# A minibinder interface on Rothia ZapA

An exposed isoleucine marked the centre of this site on the cell division protein ZapA from Rothia. Its helix carried a strip of hydrophobic side chains, with a loop at one end, polar residues at the other and a second helix alongside. An 87-residue minibinder covered this surface with two helices and their connecting loop. All structures were computed, and every statement about binding rests on a predicted assessment of the interface, with nothing measured.

Target sequence: MEENKIQIFTKNFLDVSYQAETRKGITDYDCENLINSLLELKKEYSGADALPISLVNIFIDMTSVLLTCGNRQHEVYTNEEQANKIFHLMDALHEIAMEMTS

Starting binder sequence: SEEEKKQEKLRMIKRTLRFIMGGIAFIASVAPKYSKGEQEMFKEALRRIVNRLVEMMFEKAKENKELLDYVEKRKKEVEEEFNKKLN

Computed backbone of the complex, before any changes:
Amino acid sequence: MEENKIQIFTKNFLDVSYQAETRKGITDYDCENLINSLLELKKEYSGADALPISLVNIFIDMTSVLLTCGNRQHEVYTNEEQANKIFHLMDALHEIAMEMTS
Amino acid sequence: SEEEKKQEKLRMIKRTLRFIMGGIAFIASVAPKYSKGEQEMFKEALRRIVNRLVEMMFEKAKENKELLDYVEKRKKEVEEEFNKKLN
């Protein structure tokens, strides 16, 4: 079986992005789950020469998506705790992505 | 207060700049492993995102001259970094 770890990470990212746009927002578990799925991808690609194009495209998009969500929490929902949670999540994902491509 | 509002806007502008610079660094790191066509595809995608985020910074700064001057200066630095690292 190869439930593709990219598919798992992608689904988790889309789920988090959807929730992060709403007033309810995301939980610490949502953040942990997404980060862990990316860490599993990092392990899988640790010896690889290049990442799949689809994954690189997700990494390009995720900064804009999550920044927009965090700004929405701050400006529209006036929820600083949620905004900071989303910005922290983005920093963690970006760091892992940079480590995967170095 | 007006100063507190200005400082909140400045923090968001700086965060946005950090994300832009992070995106440039990421593409610069990953691109050499791909074809020239693929590199141009990544650069074009990043350019679109950078343009949108720069617009967002100007929108946040639009009612404060000091913030506008800051964003204009930092936009020039973003373009220089984009060209230096990706062109």
């Amino acid at each position: 079986m190869e439930e593709n770890k990219i598919q798992i990470f992608t689904k988790n990212f889309l789920d988090v992005s959807y929730q992060a746009e709403t007033r309810k927002g995301i939980t610490d578990y949502d953040c942990e789950n997404l980060i862990n799925s990316l860490l599993e991808l990092k392990k899988e690609y640790s010896g690889a020469d290049a990442l799949p194009i689809s994954l690189v495209n997700i990494f390009i998009d995720m900064t804009s998506v999550l920044l927009t969500c965090g700004n929405r929490q701050h400006e529209v929902y006036t929820n600083e705790e949620q905004a900071n949670k989303i910005f922290h999540l983005m920093d963690a994902l970006h760091e892992i992505a940079m480590e995967m491509t170095s | 207060s007006e100063e507190e509002k200005k400082q909140e806007k400045l923090r968001m502008i700086k965060r946005t700049l950090r994300f832009i610079m992070g995106g440039i660094a990421f593409i610069a790191s990953v691109a050499p492993k791909y074809s020239k066509g693929e590199q141009e595809m990544f650069k074009e995608a990043l350019r679109r995102i950078v343009n949108r985020l720069v617009e967002m910074m100007f929108e946040k700064a639009k009612e404060n001259k000091e913030l506008l001057d800051y964003v204009e200066k930092r936009k020039k630095e973003v373009e220089e970094e984009f060209n230096k690292k990706l062109n």

Each trial introduced mutations into the baseline, meaning the best binder up to that point, and was compared with it. Mutations were carried forward only where stated.

## The hydrophobic patch around target I53 and V56

Trial 1 made Y34M in the binder's loop, where tyrosine had rested against target A50 and I53 and hydrogen-bonded to the L51 backbone. The variant scored below the baseline. Methionine touched target I53 and V56 but neither loop residue. Giving up both a rigid ring and the hold on the target's loop may have left this corner poorly anchored.

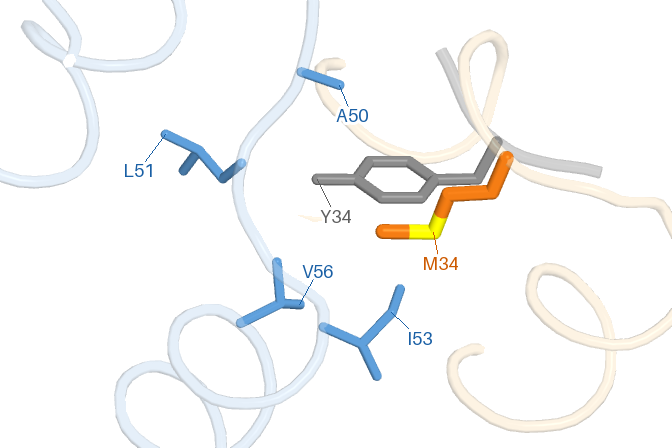
Binder Y34M, with the old side chain in gray, the new one in orange and target A50, L51, I53 and V56 in blue. Dashes in these pictures mark polar contacts in a single prediction; the text counts only contacts that most of the models share.

Trial 2 combined R15Q in binder helix 1 with F42Y in helix 2. The arginine had lain against target L67 and F87, and the phenylalanine against I53, V56 and I60. The pair scored far below the baseline. No reliable bound arrangement was predicted, so there were no new contacts to interpret. Either a shorter side chain at 15 or a hydroxyl pushed into the hydrophobic patch could have been responsible.

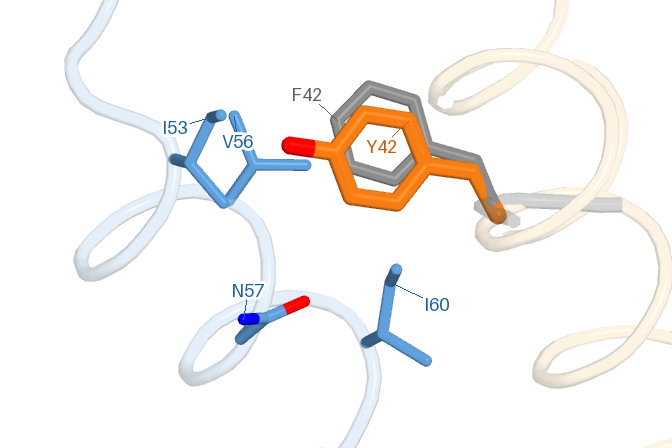
Binder F42Y with target I53, V56, N57 and I60.

In trial 3, F42W replaced the same phenylalanine, while E38G removed a side chain that had touched target I53. This variant underperformed by a wide margin in silico. Tryptophan kept all three hydrophobic partners and added a hydrogen bond to target N57, whereas glycine made no stable contact. Glycine may have loosened helix 2, or the larger ring may have fitted poorly.

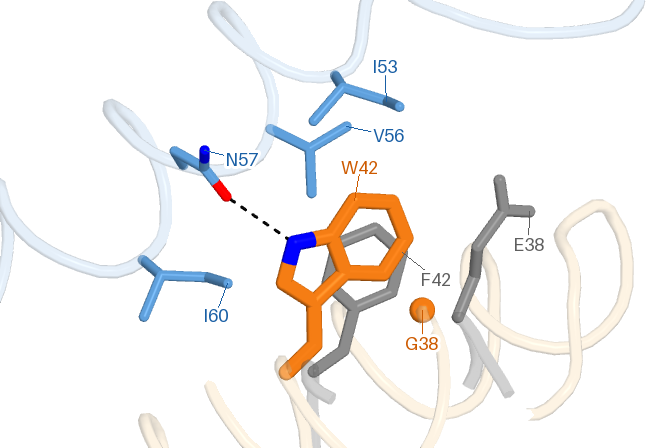
Binder F42W and E38G with target I53, V56, N57 and I60.

Trial 4 introduced F26V in helix 1, where the ring had spanned target V56, F59, A97, M98 and T101. The variant scored about level with the baseline. Valine reached only M98 and T101. Elsewhere, binder M12 and M56 left target N71, and binder L53 moved from target L67 to S64. The contacts did not explain why so much lost packing was tolerated.

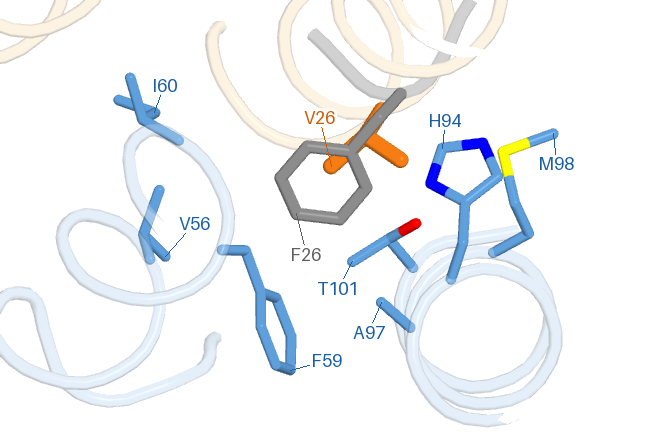
Binder F26V among target V56, F59, A97, M98 and T101.

## The middle of the site and its charged margins

Trial 5 tested A45Q at a helix 2 alanine that had only grazed target I60. The outcome was essentially unchanged. Glutamine lay against I60 and formed hydrogen bonds to target D61 and the N57 backbone. Such bonds may have done little more than replace those made with water.

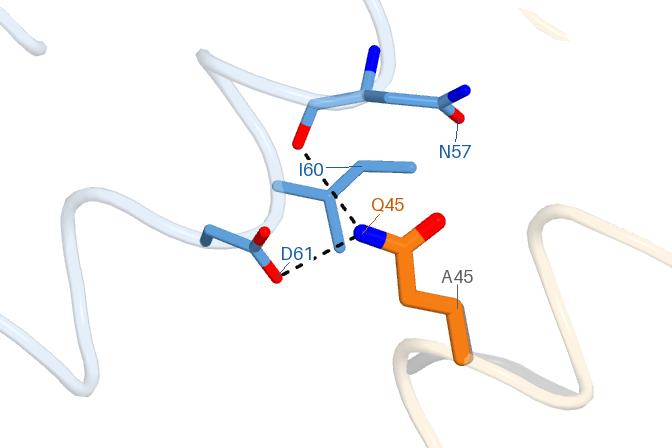
Binder A45Q beside target N57, I60 and D61.

Trial 6 paired F26Y, on the ring between target V56 and M98, with Y34F, on the ring beside target A50, L51 and I53. Together they scored far below the baseline. Y26 retained target F59, M98 and T101 but lost V56 and A97, while F34 touched I53 and V56 without the L51 hydrogen bond. Burying a hydroxyl at 26 was a plausible cost, although this trial could not separate it from removing one at 34.

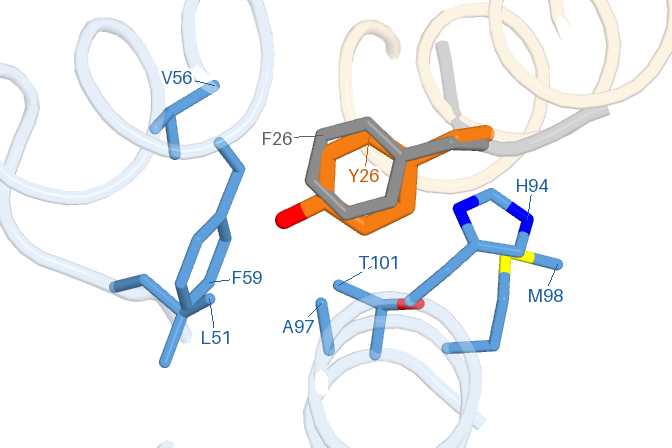
Binder F26Y among target V56, F59, A97, M98 and T101.

In trial 7, E38Q neutralized the glutamate next to target I53, and K60L replaced a lysine that had formed a salt bridge with target E75. The variant roughly matched the baseline. Q38 still touched I53, L60 leaned on E75, and binder K9 took up a salt bridge with E75. That replacement may have compensated for the missing lysine, and packing at 38 apparently needed no charge.

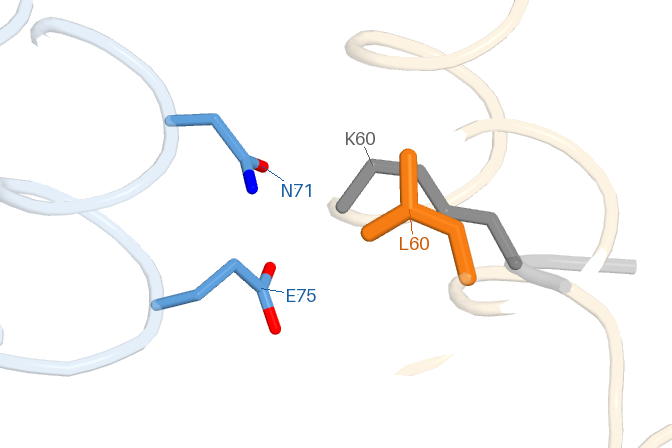
Binder K60L near target N71 and E75.

Trial 8 made I49V, shortening a helix 2 side chain that had contacted target I60 and S64. It outperformed the baseline in silico and was carried forward. Valine kept both partners, while binder L53 gained packing against target S64 and binder K60 against target E75. Removing one carbon probably let helix 2 settle closer to the target.

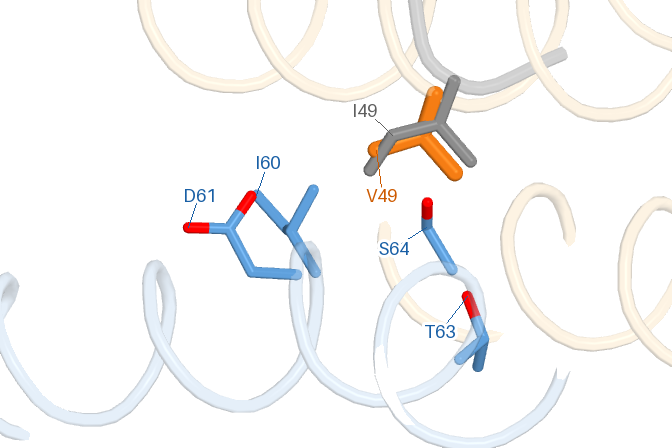
Binder I49V facing target I60, D61, T63 and S64.

The salt bridge between binder R18 and target D91 was the subject of trial 9. R18K scored about the same as the baseline. Lysine preserved the bridge, and binder F19 picked up a contact with target T63. Either positive side chain seemed adequate here.

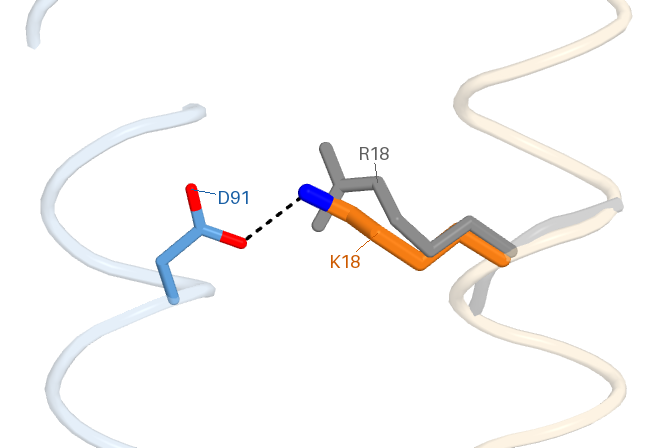
Binder R18K opposite target D91.

Trial 10 applied A45I to the alanine that now rested on target I60. This mutation underperformed in silico. Isoleucine contacted target N57 and I60, and binder F19 and L46 gained contacts. However, binder V49 lost target I60, binder L53 lost target L67, and binder S29 lost its hydrogen bond to target T101. Unlike glutamine, isoleucine branches next to the backbone, and that bulk may have shifted the binder's seating.

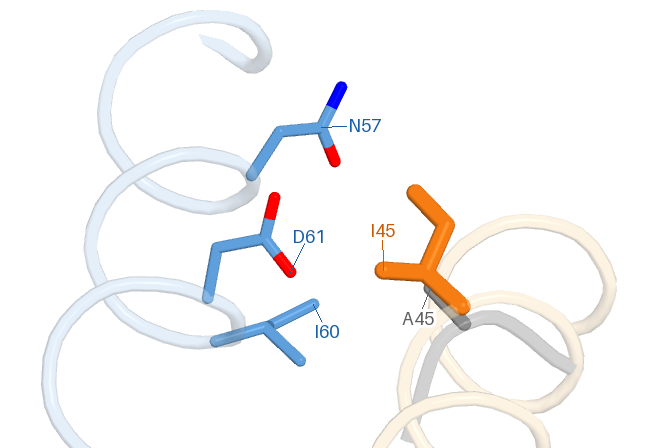
Binder A45I beside target N57, I60 and D61.

## Binder helix 1 and the ends of the site

Trial 11 shortened two helix 1 residues through E8D and I27V. The glutamate had only brushed target H74, and the isoleucine had touched target I60. The pair scored above the baseline, and both mutations were retained. D8 hydrogen-bonded to H74 despite lying near the like charge of target E75. V27 kept I60, and binder F26 gained packing on target V56 and I60. The new hydrogen bond, a better-seated ring or both could have contributed.

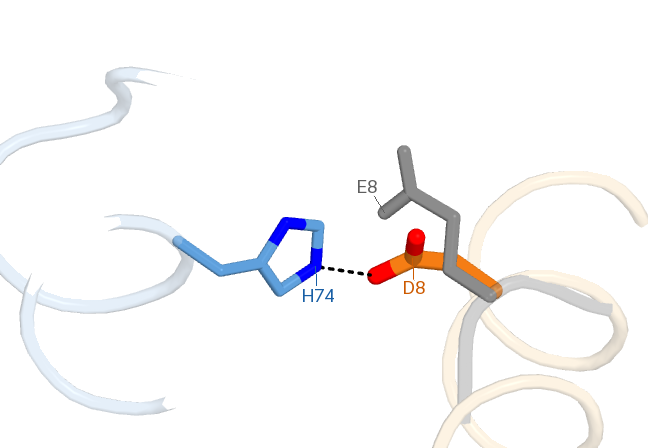
Binder E8D next to target H74.

Trial 12 combined Y34R with K60H. The tyrosine had engaged target A50, L51 and I53, while the lysine had hydrogen-bonded to target N71 and paired with E75. No clear change resulted. Arginine kept A50 and the L51 backbone bond, histidine kept N71, and binder K9 again bridged to E75, although binder V30 lost target V56. Holding the target's loop may have let arginine serve where methionine had not.

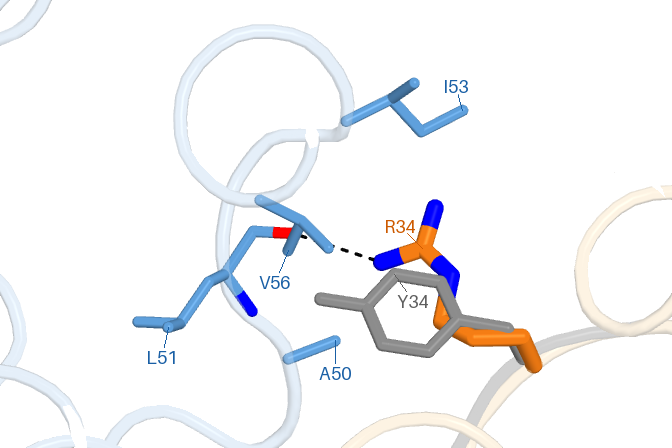
Binder Y34R with target A50, L51, I53 and V56.

In trial 13, F19V replaced a ring lying on target T63, L67 and M90, and S29Q lengthened a residue hydrogen-bonded to target T101. The variant outperformed the baseline in silico and took its place. Valine maintained all three contacts. Glutamine bonded to T101 and to the backbone at M98 and T101, and lay against T101 and S102. Binder F42 also gained target N57. The longer amide may have satisfied exposed backbone groups at the end of the target helix, and valine may have eased crowding, but neither effect was isolated.

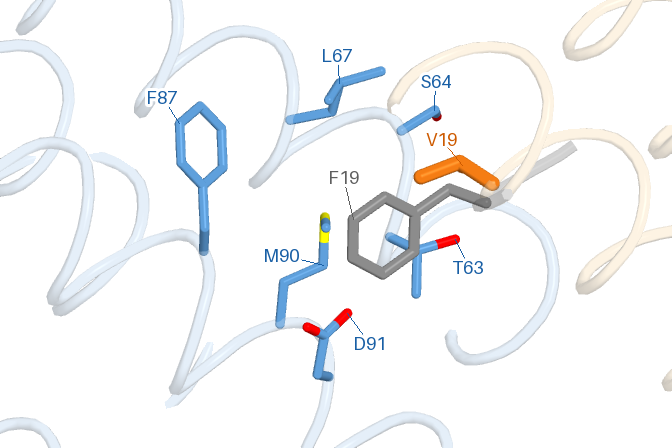
Binder F19V among target T63, L67, F87 and M90.

Trial 14 coupled D8E, at the aspartate bonded to target H74, with A45K, at the alanine on target I60. It scored on a par with the baseline. Glutamate hardly reached H74, while lysine ran along target N57, I60 and D61 and formed a salt bridge with D61. Binder M41, F42 and L53 each lost a contact. Gains and losses may have cancelled, or neither mutation mattered much.

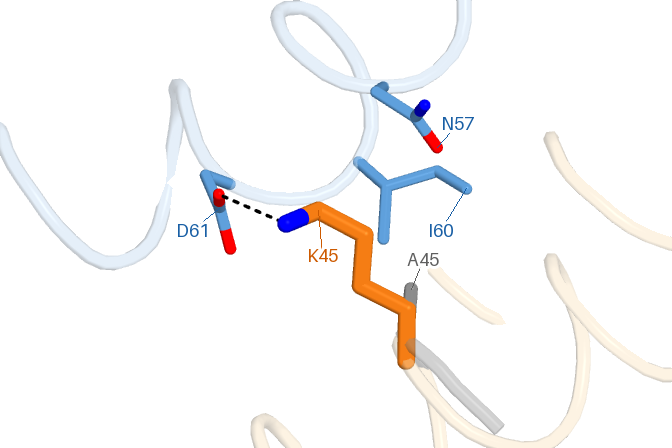
Binder A45K beside target N57, I60 and D61.

Trial 15 made K33N at the end of helix 1, where lysine had hydrogen-bonded to the backbone of target T101. The variant was comparable to the baseline. Asparagine bonded to the backbone of target D49 instead, suggesting an even exchange between two peripheral contacts.

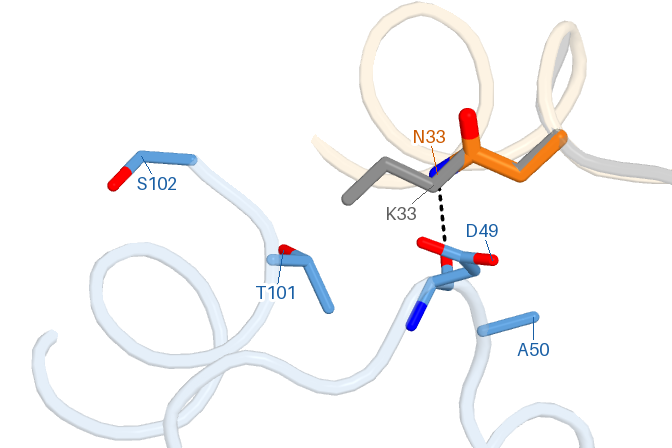
Binder K33N with target D49, A50, T101 and S102.

In trial 16, M12S cut back a side chain that had covered target L67, N71 and F87. This made little difference in silico. Serine only skimmed target N71 and E75, binder L53 and M56 lost target L67, and binder K60 lost its bond to N71. The contacts offered no explanation for this tolerance.

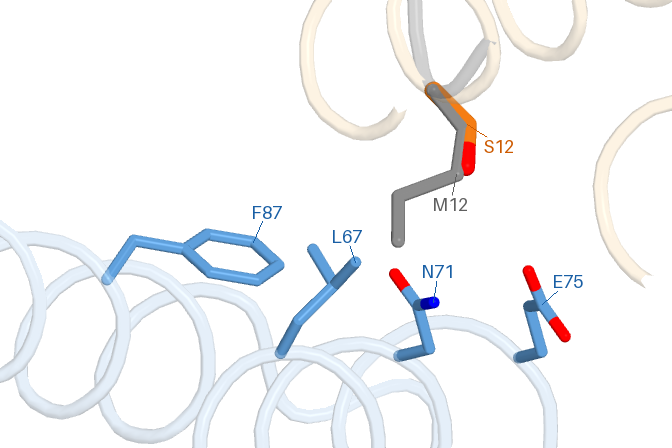
Binder M12S near target L67, N71, E75 and F87.

## The binder loop and the flank of helix 2

Trial 17 joined Y34F, at the tyrosine contacting target A50, L51 and I53, with E38D, at the glutamate on I53. The pair scored level with the baseline. F34 touched target I53 and V56, D38 kept I53, and binder M41 lost it. Phenylalanine had the same partners as methionine in trial 1, so its ring may have made up for the missing loop contacts. This also cast suspicion on F26Y in trial 6, although the baselines differed.

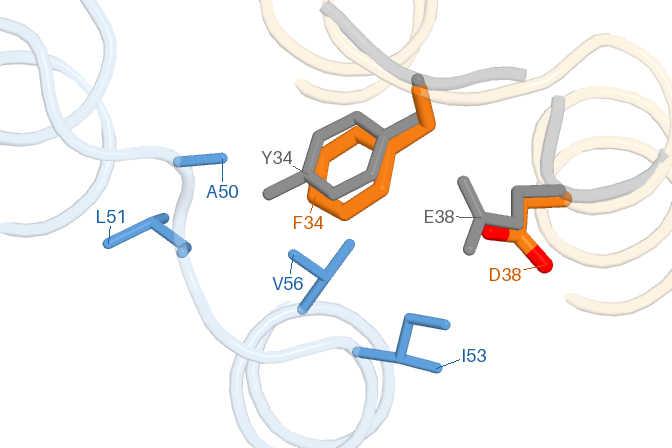
Binder Y34F and E38D with target A50, L51, I53 and V56.

Trial 18 tested M41F and R52K. The methionine had rested on target I53, and the arginine had made only glancing contact with target D61 and S64. The variant scored neither clearly above nor clearly below the baseline. F41 met target N57 as binder F42 lost that contact, and K52 only grazed target T68. Both positions probably lay far enough out on the rim to accept these changes.

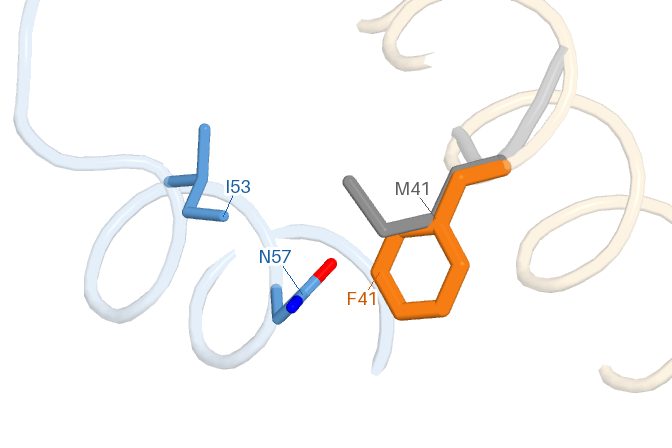
Binder M41F beside target I53 and N57.

## The whole interface

The best design was the one produced in trial 13, which carried E8D, F19V, I27V, S29Q and I49V. It scored far above the starting binder, and its interface was predicted with confidence.

Final binder sequence: SEEEKKQDKLRMIKRTLRVIMGGIAFVAQVAPKYSKGEQEMFKEALRRVVNRLVEMMFEKAKENKELLDYVEKRKKEVEEEFNKKLN

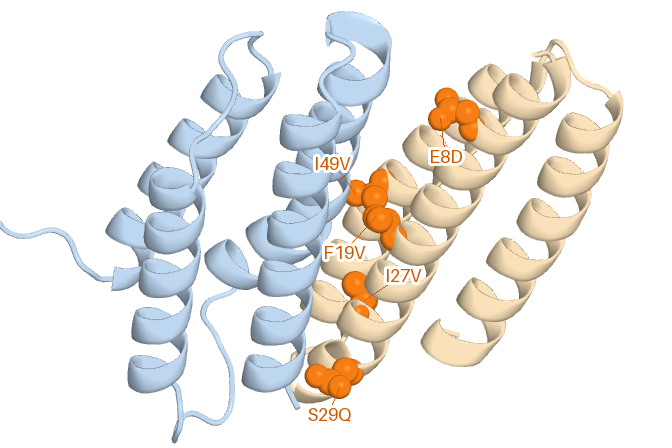
The final complex, with the target in pale blue, the binder in pale orange and the side chains that differ from the start as orange spheres.

The predictions favored compact hydrophobic side chains against the target strip from I60 to L67, with valine at binder positions 19, 27 and 49. Only the gain at 49 was shown by a single mutation. At the two ends they favored hydrogen bonds, from binder D8 to target H74 and from binder Q29 to target M98 and T101, though each arrived together with a valine. Over target I53 and V56, the preferred designs kept phenylalanine at binder position 42. Position 34 appeared to need an aromatic ring or a bond to the target's loop, and tyrosine supplied both.

Arginine or lysine at binder position 18 suited target D91, and position 45 accepted alanine or a long, flexible polar side chain. Positions 12, 33, 41, 52 and 60 tolerated the substitutions tried, as 26 tolerated valine. The predictions argued against methionine at 34 and isoleucine at 45. On the less direct evidence of paired mutations, they also argued against tyrosine at 26, tyrosine or tryptophan at 42, glycine at 38 and glutamine at 15.